A tryptophan on a helix of the target, the bacterial protein YcaR, is the landmark of this binding site. Beside it lie other hydrophobic side chains and loops offering backbone hydrogen bonds and a few charges. The binder is an 89-residue minibinder.

Target sequence: MARPEFDPWVRGILRCPIGRHELIDVTDEQGEPALQCAEDCEGPGRRRRYPWRGGIPVLLADDAVVVTVAD

Starting binder: SREVVKNIVKLFTEGYNKWKDPKEFKKEIKKKLSKSVGKEVADEVVELLTKIATTPEEEQEKYIKELSKIFKERPEVASVLVTVLFLLQ

Co-folded model of the target and the binder:
């Protein structure tokens, strides 16, 4: 089921598969929507980010990109 | 929550009954889930979902309670599982 917006129950359960953190909505460097850990995962300023694919958040460990966030 | 578990069971049961070969359906879920959350919990979750999908409703409660406990202790398992179920639709 590919859809750009999820049912409320789906959005409420989404968690980082690695750090178990809640996810926030962000826009990546390409201008595309993504989901990012709300908290640091692998040390200060490092958070995991996951893409949307066909309207589905790809919350799989192998699809994580580690990003550095400003303090 | 009980609503989250019920909705996941519905998604799984729909796929389980829709696929020509339910063993392949289970195999794909276990494979994708294991890569993110580990084989042990992936196998346990898929077997619990299978029991729920193949057991009379009045006898499902014990499996639903076990699944709910896993999702409470490891909420990322539910999150990955929903992702996998949507990807396989």
């Amino acid at each position: 089921m590919a859809r750009p917006e999820f049912d409320p129950w789906v959005r409420g359960i989404l968690r980082c598969p690695i750090g178990r953190h809640e996810l926030i909505d962000v826009t990546d460097e390409q201008g595309e929507p993504a989901l990012q850990c709300a908290e640091d995962c692998e040390g200060p300023g490092r958070r995991r980010r996951y893409p949307w694919r066909g309207g589905i958040p790809v919350l799989l460990a192998d699809d994580a990109v580690v990003v550095t966030v400003a303090d | 929550s009980r609503e989250v578990v019920k909705n996941i069971v519905k998604l799984f049961t729909e796929g389980y009954n829709k696929w020509k070969d339910p063993k392949e359906f289970k195999k794909e879920i276990k494979k994708k889930l294991s890569k993110s959350v580990g084989k042990e919990v992936a196998d346990e979750v898929v077997e619990l979902l299978t029991k729920i999908a193949t057991t009379p409703e009045e006898e499902q409660e014990k499996y639903i309670k076990e699944l709910s406990k896993i999702f409470k202790e490891r909420p990322e398992v539910a999150s990955v599982l929903v992702t996998v179920l949507f990807l396989l639709q």

None of these binders has been made or tested; their structures and binding effects are predictions.

At the start, the binder's first helix gathers around target Trp9, its fifth helix runs across the site, and its second reaches target Ala61 and Asp62. Each trial makes substitutions in the incumbent, the best binder so far, and is compared with it. Only improvements carry forward.

Trial 1. How is binding affected by E76Y with Q89F?

Prediction: Very negatively. In the incumbent, Glu76 on the fifth helix rests against target Pro17 and forms a salt bridge with target Arg20, while the binder's terminal Gln89 has no steady contact. Tyrosine removes the charge and adds bulk, but the variant cannot be placed reliably, and neither substitution can be blamed alone.

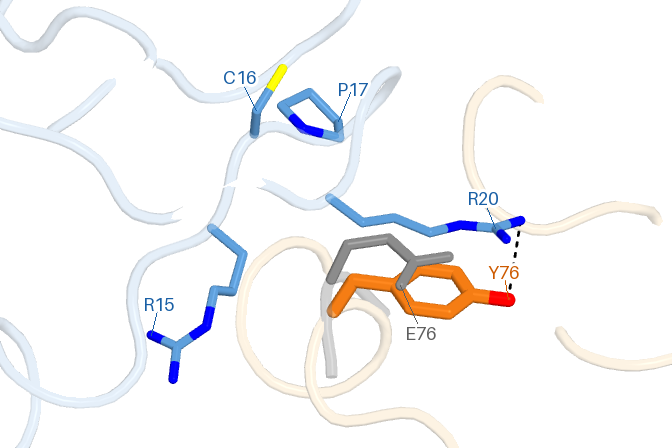
E76Y near target Pro17 and Arg20, with the old side chain gray, the new one orange and target residues blue. Dashes in these pictures mark polar contacts in a single prediction; the text goes by what most predictions agree on, which may be fewer bonds.

Trial 2. Does V80I with L87R improve binding?

Prediction: No, it makes binding worse. On the binder's fifth helix, Val80 meets target Pro17 and Leu87 meets target Ile56. Arginine may suit that hydrophobic spot poorly, or isoleucine may crowd the proline; the modelled complex is too uncertain to say.

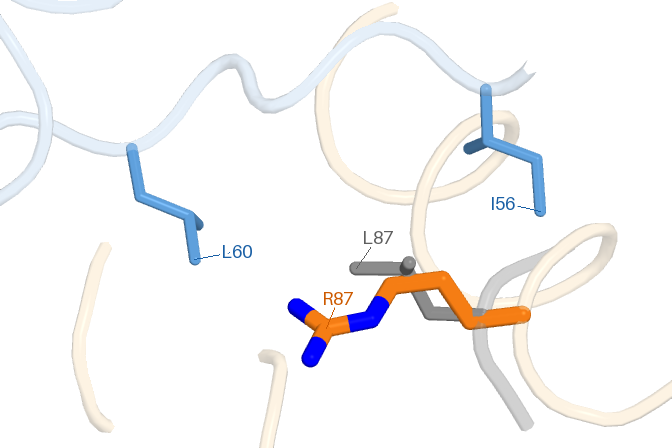
L87R beside target Ile56 and Leu60.

Trial 3. Does F86M help or hurt?

Prediction: Neither. Binder Phe86, late in the fifth helix, lies against target Phe6, Val10 and Ile56, and methionine reaches the same residues. A flexible hydrophobic chain apparently can stand in for the ring, but without a gain Phe86 stays.

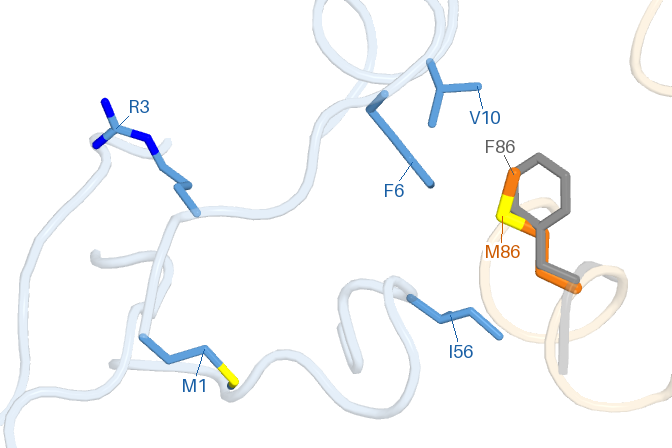
F86M among target Phe6, Val10 and Ile56.

Trial 4. Is the effect of F86W on affinity enhancing, neutral or detrimental?

Prediction: Detrimental. Tryptophan keeps contact with target Val10 and Ile56 but trades Phe6 for Pro57. Since phenylalanine and methionine both reach target Phe6, the larger ring probably fits this patch less well.

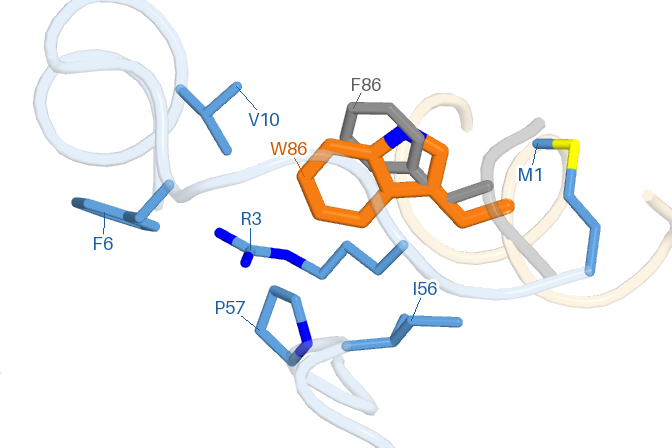
F86W with target Phe6, Val10, Ile56 and Pro57.

Trial 5. Is the variant with E76V and S79F a stronger binder than the incumbent, or a weaker one?

Prediction: A much weaker one. Binder Ser79, on the fifth helix, sits against target Leu14 and Arg15 and hydrogen-bonds to the latter's backbone. Phenylalanine's side chain cannot make that bond, nor can valine keep the salt bridge of binder Glu76. Either loss could contribute, though no dependable bound arrangement emerges.

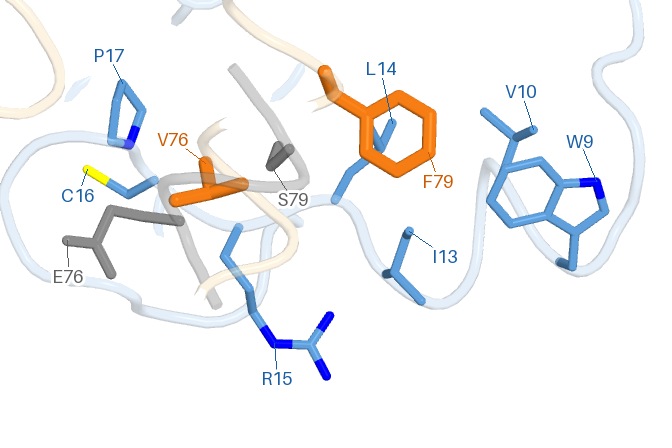
S79F and E76V near target Leu14, Arg15 and Pro17.

Trial 6. How is binding affected by V4W with N7I?

Prediction: Negatively. Binder Val4 and Asn7, on the first helix, both touch target Trp9, and the valine also meets target Ile13. Added bulk could disturb this fit, although the new contacts are uncertain and the two effects cannot be separated.

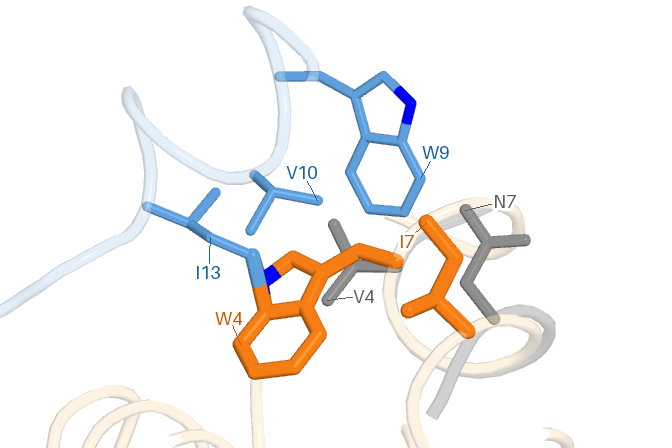
V4W and N7I around target Trp9 and Ile13.

Trial 7. Does V80A improve binding?

Prediction: No, it weakens binding. Alanine gives up valine's contact with target Pro17, and binder Ser36 also loses its hydrogen bond to the backbone of target Ala61. The valine may therefore help seat more of the interface than it touches.

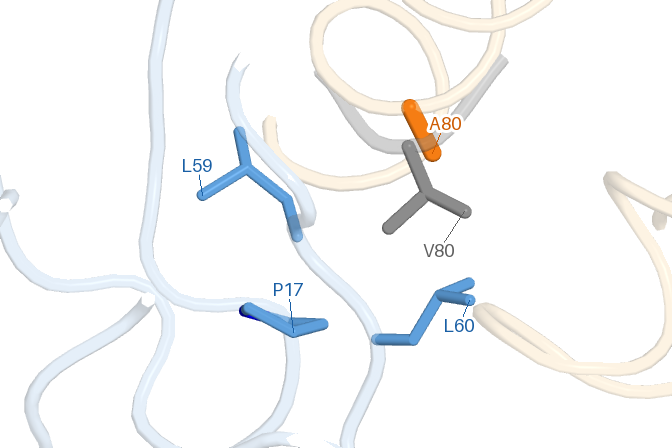
V80A near target Pro17, Leu59 and Leu60.

Trial 8. Does R74L help or hurt?

Prediction: It hurts. Arg74, in a binder loop, sits close to target Arg20, so removing its positive charge might seem to relieve repulsion. Yet the leucine variant has no trustworthy placement, and the contacts do not explain why.

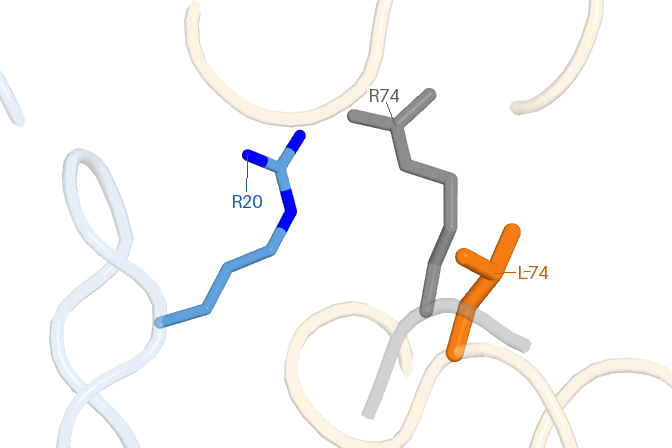
R74L opposite target Arg20.

Trial 9. Classify the effect of L87Y on affinity: enhancing, neutral or detrimental?

Prediction: Detrimental. Binder Leu87 makes a hydrophobic contact with target Ile56, whereas with tyrosine the complex becomes uncertain. A longer, rigid side chain with a polar tip may be hard to accommodate here.

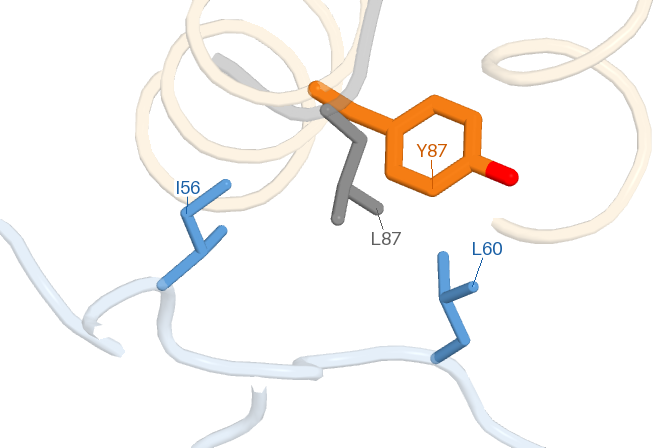
L87Y beside target Ile56 and Leu60.

Trial 10. Which better describes the R74S variant: a stronger binder than the incumbent, or a weaker one?

Prediction: A weaker one. Serine only grazes target Arg20. With both a hydrophobic and a small polar replacement faring worse, arginine's long chain may offer contact that outweighs the repulsion.

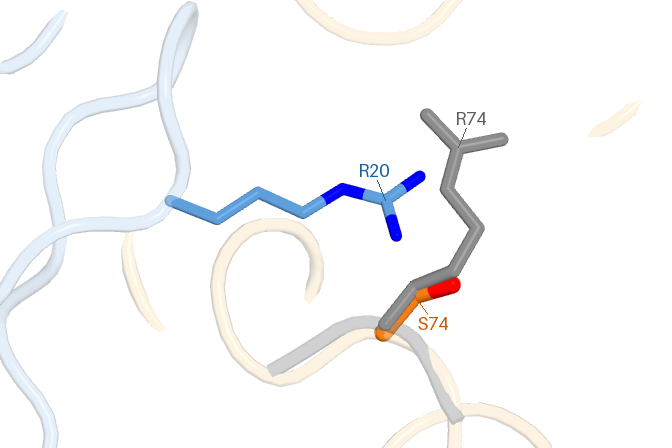
R74S opposite target Arg20.

Trial 11. How is binding affected by N7D?

Prediction: Negatively. Binder Asn7 lies against target Trp9, and aspartate has nearly the same shape but a negative charge. That charge may be unwelcome beside the ring, though no reliable complex is available to show it.

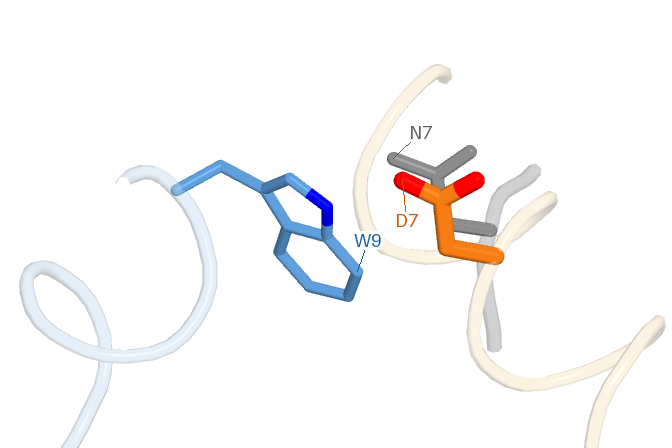
N7D next to target Trp9.

Trial 12. Does K26A with T83S improve binding?

Prediction: Yes, and both substitutions enter the incumbent. Binder Thr83, on the fifth helix, touches target Val58 and Leu60 and hydrogen-bonds to the backbone of Pro57. Serine keeps that bond, shifts its packing to target Leu59 and bonds to that backbone too, while binder Lys35 loses its salt bridge to target Asp62. Position 26, on the binder's second helix, has no steady contact before or after. The added hydrogen bond is a plausible cause, but neither substitution is tried alone.

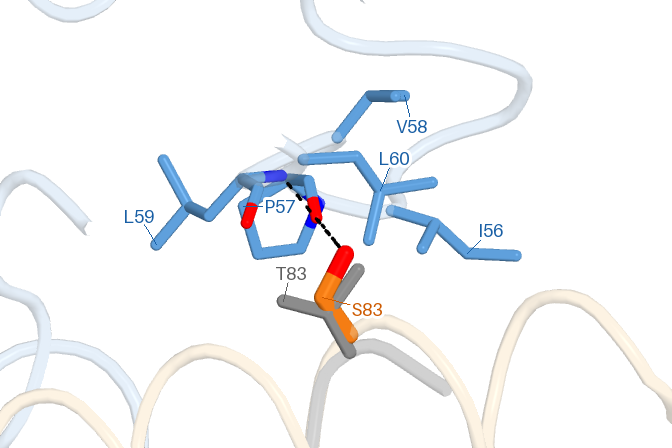
T83S along target Pro57, Val58, Leu59 and Leu60.

Trial 13. Does V4L help or hurt?

Prediction: It hurts badly. Like valine, leucine touches target Trp9 and Ile13, but binder Ile8 loses contact with the tryptophan. One extra carbon seems enough to unsettle the neighboring packing.

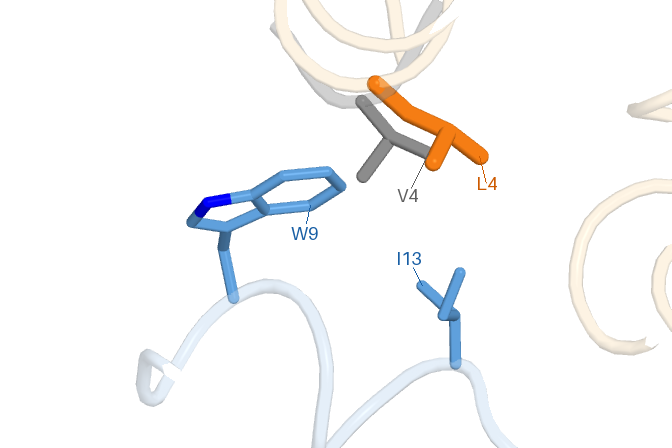
V4L against target Trp9 and Ile13.

Trial 14. Is P75M with E76A enhancing, neutral or detrimental for affinity?

Prediction: Neutral, so neither is kept. Pro75, in a binder loop, only brushes target Ile13 and Arg15, whereas methionine settles against both. Alanine at binder position 76 surrenders the salt bridge to target Arg20 and makes only glancing contact. A gain may offset a loss, or both changes may matter little.

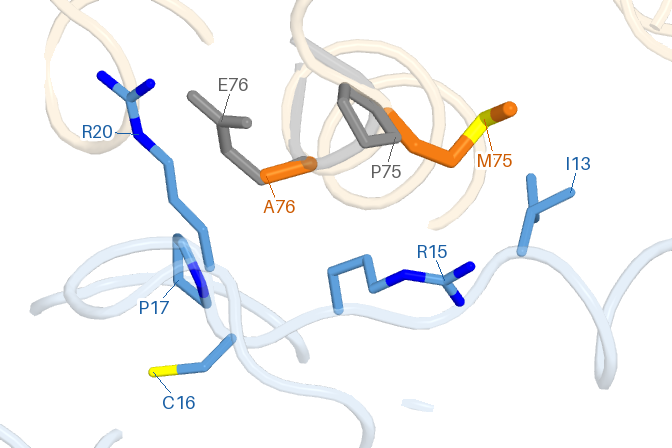
E76A and P75M near target Ile13, Arg15, Pro17 and Arg20.

Trial 15. Does S36W with L87N give a stronger binder than the incumbent, or a weaker one?

Prediction: A far weaker one, with no convincing bound arrangement. In the incumbent, Ser36 on the second helix bonds to the backbone of target Ala61, and Leu87 now touches target Ile56, Val58 and Leu60. Exchanging a small hydroxyl for a large ring could be costly, as could putting an amide on that hydrophobic surface.

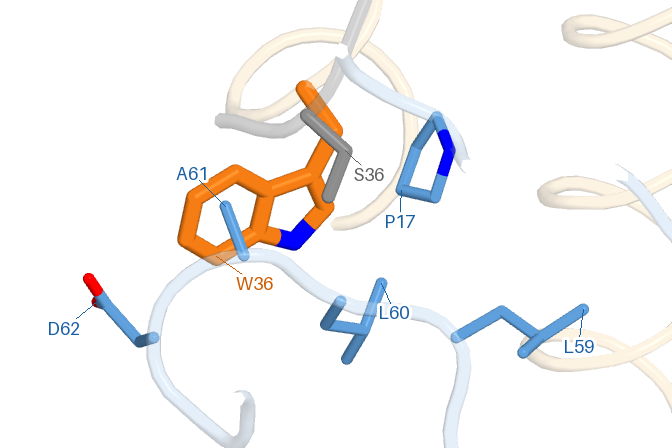
S36W near target Leu60, Ala61 and Asp62.

Trial 16. How is binding affected by P75V?

Prediction: Positively, and Val75 joins the incumbent. Proline's light touch on target Ile13 and Arg15 becomes steady packing against Arg15. The branched side chain probably suits the hydrocarbon portion of that arginine, and replacing proline may also let the binder loop adjust.

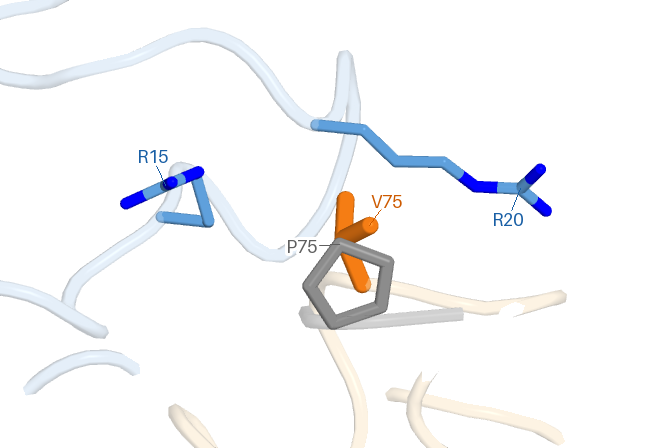
P75V beside target Arg15 and Arg20.

Trial 17. Does S36V improve binding?

Prediction: No, it makes binding much worse. Valine gains contact with target Pro17 and Leu60, and binder Lys35 regains its salt bridge to target Asp62, but the hydrogen bond to target Ala61 disappears. The small, hydrogen-bonding serine appears to be worth more than those gains together.

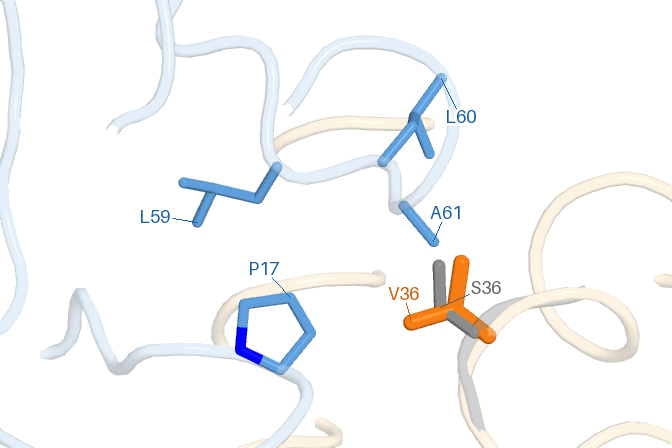
S36V near target Pro17, Leu60 and Ala61.

Trial 18. Does E76L with A78V help or hurt?

Prediction: It hurts greatly. Leucine cannot replace glutamate's salt bridge with target Arg20, and valine enlarges binder Ala78, a fifth-helix residue that scarcely reaches target Ile13. The variant's placement is uncertain, leaving each substitution's share unknown.

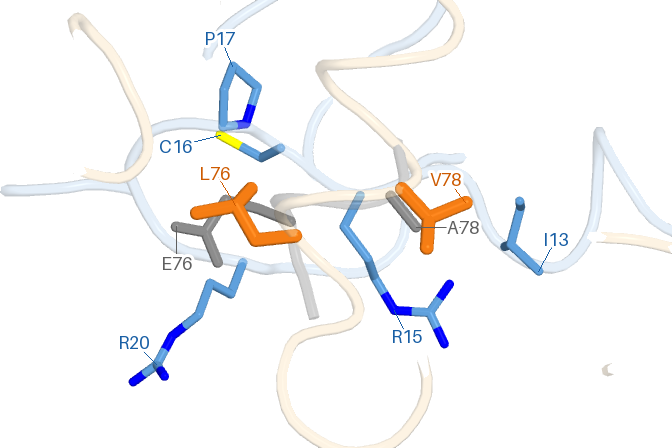
E76L and A78V near target Ile13, Pro17 and Arg20.

The best design overall carries K26A, P75V and T83S. It is predicted to bind far better than the starting binder, with a confidently modelled interface.

Final binder: SREVVKNIVKLFTEGYNKWKDPKEFAKEIKKKLSKSVGKEVADEVVELLTKIATTPEEEQEKYIKELSKIFKERVEVASVLVSVLFLLQ

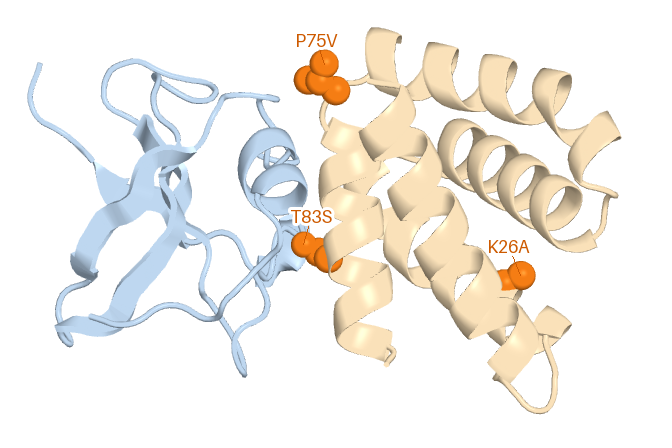
The whole final complex, with the target pale blue, the binder pale orange and the K26A, P75V and T83S side chains as orange spheres.

Against this target, the predictions favor close-fitting side chains over added bulk. Binder Val4, Asn7, Ile8, Leu11 and Val82 surround target Trp9. Elsewhere, the preferred hydrophobic contacts are valine at 75 against target Arg15, valine at 80 against target Pro17, phenylalanine or methionine at 86 against target Phe6, Val10 and Ile56, and leucine at 87 against target Ile56 and Val58.

They also favor serines at binder positions 36, 79 and 83, bonding to the target backbone at Ala61, at Arg15, and at Pro57 and Leu59, respectively. Facing target Arg20, binder Arg74 is preferred despite its like charge, and binder Glu76 supplies a salt bridge, although alanine there is tolerated alongside methionine at 75.

The predictions argue against enlarging binder positions 4, 86 or 87, shrinking 80, placing a negative charge at 7, or trading the hydroxyl at 36 for hydrophobic contact.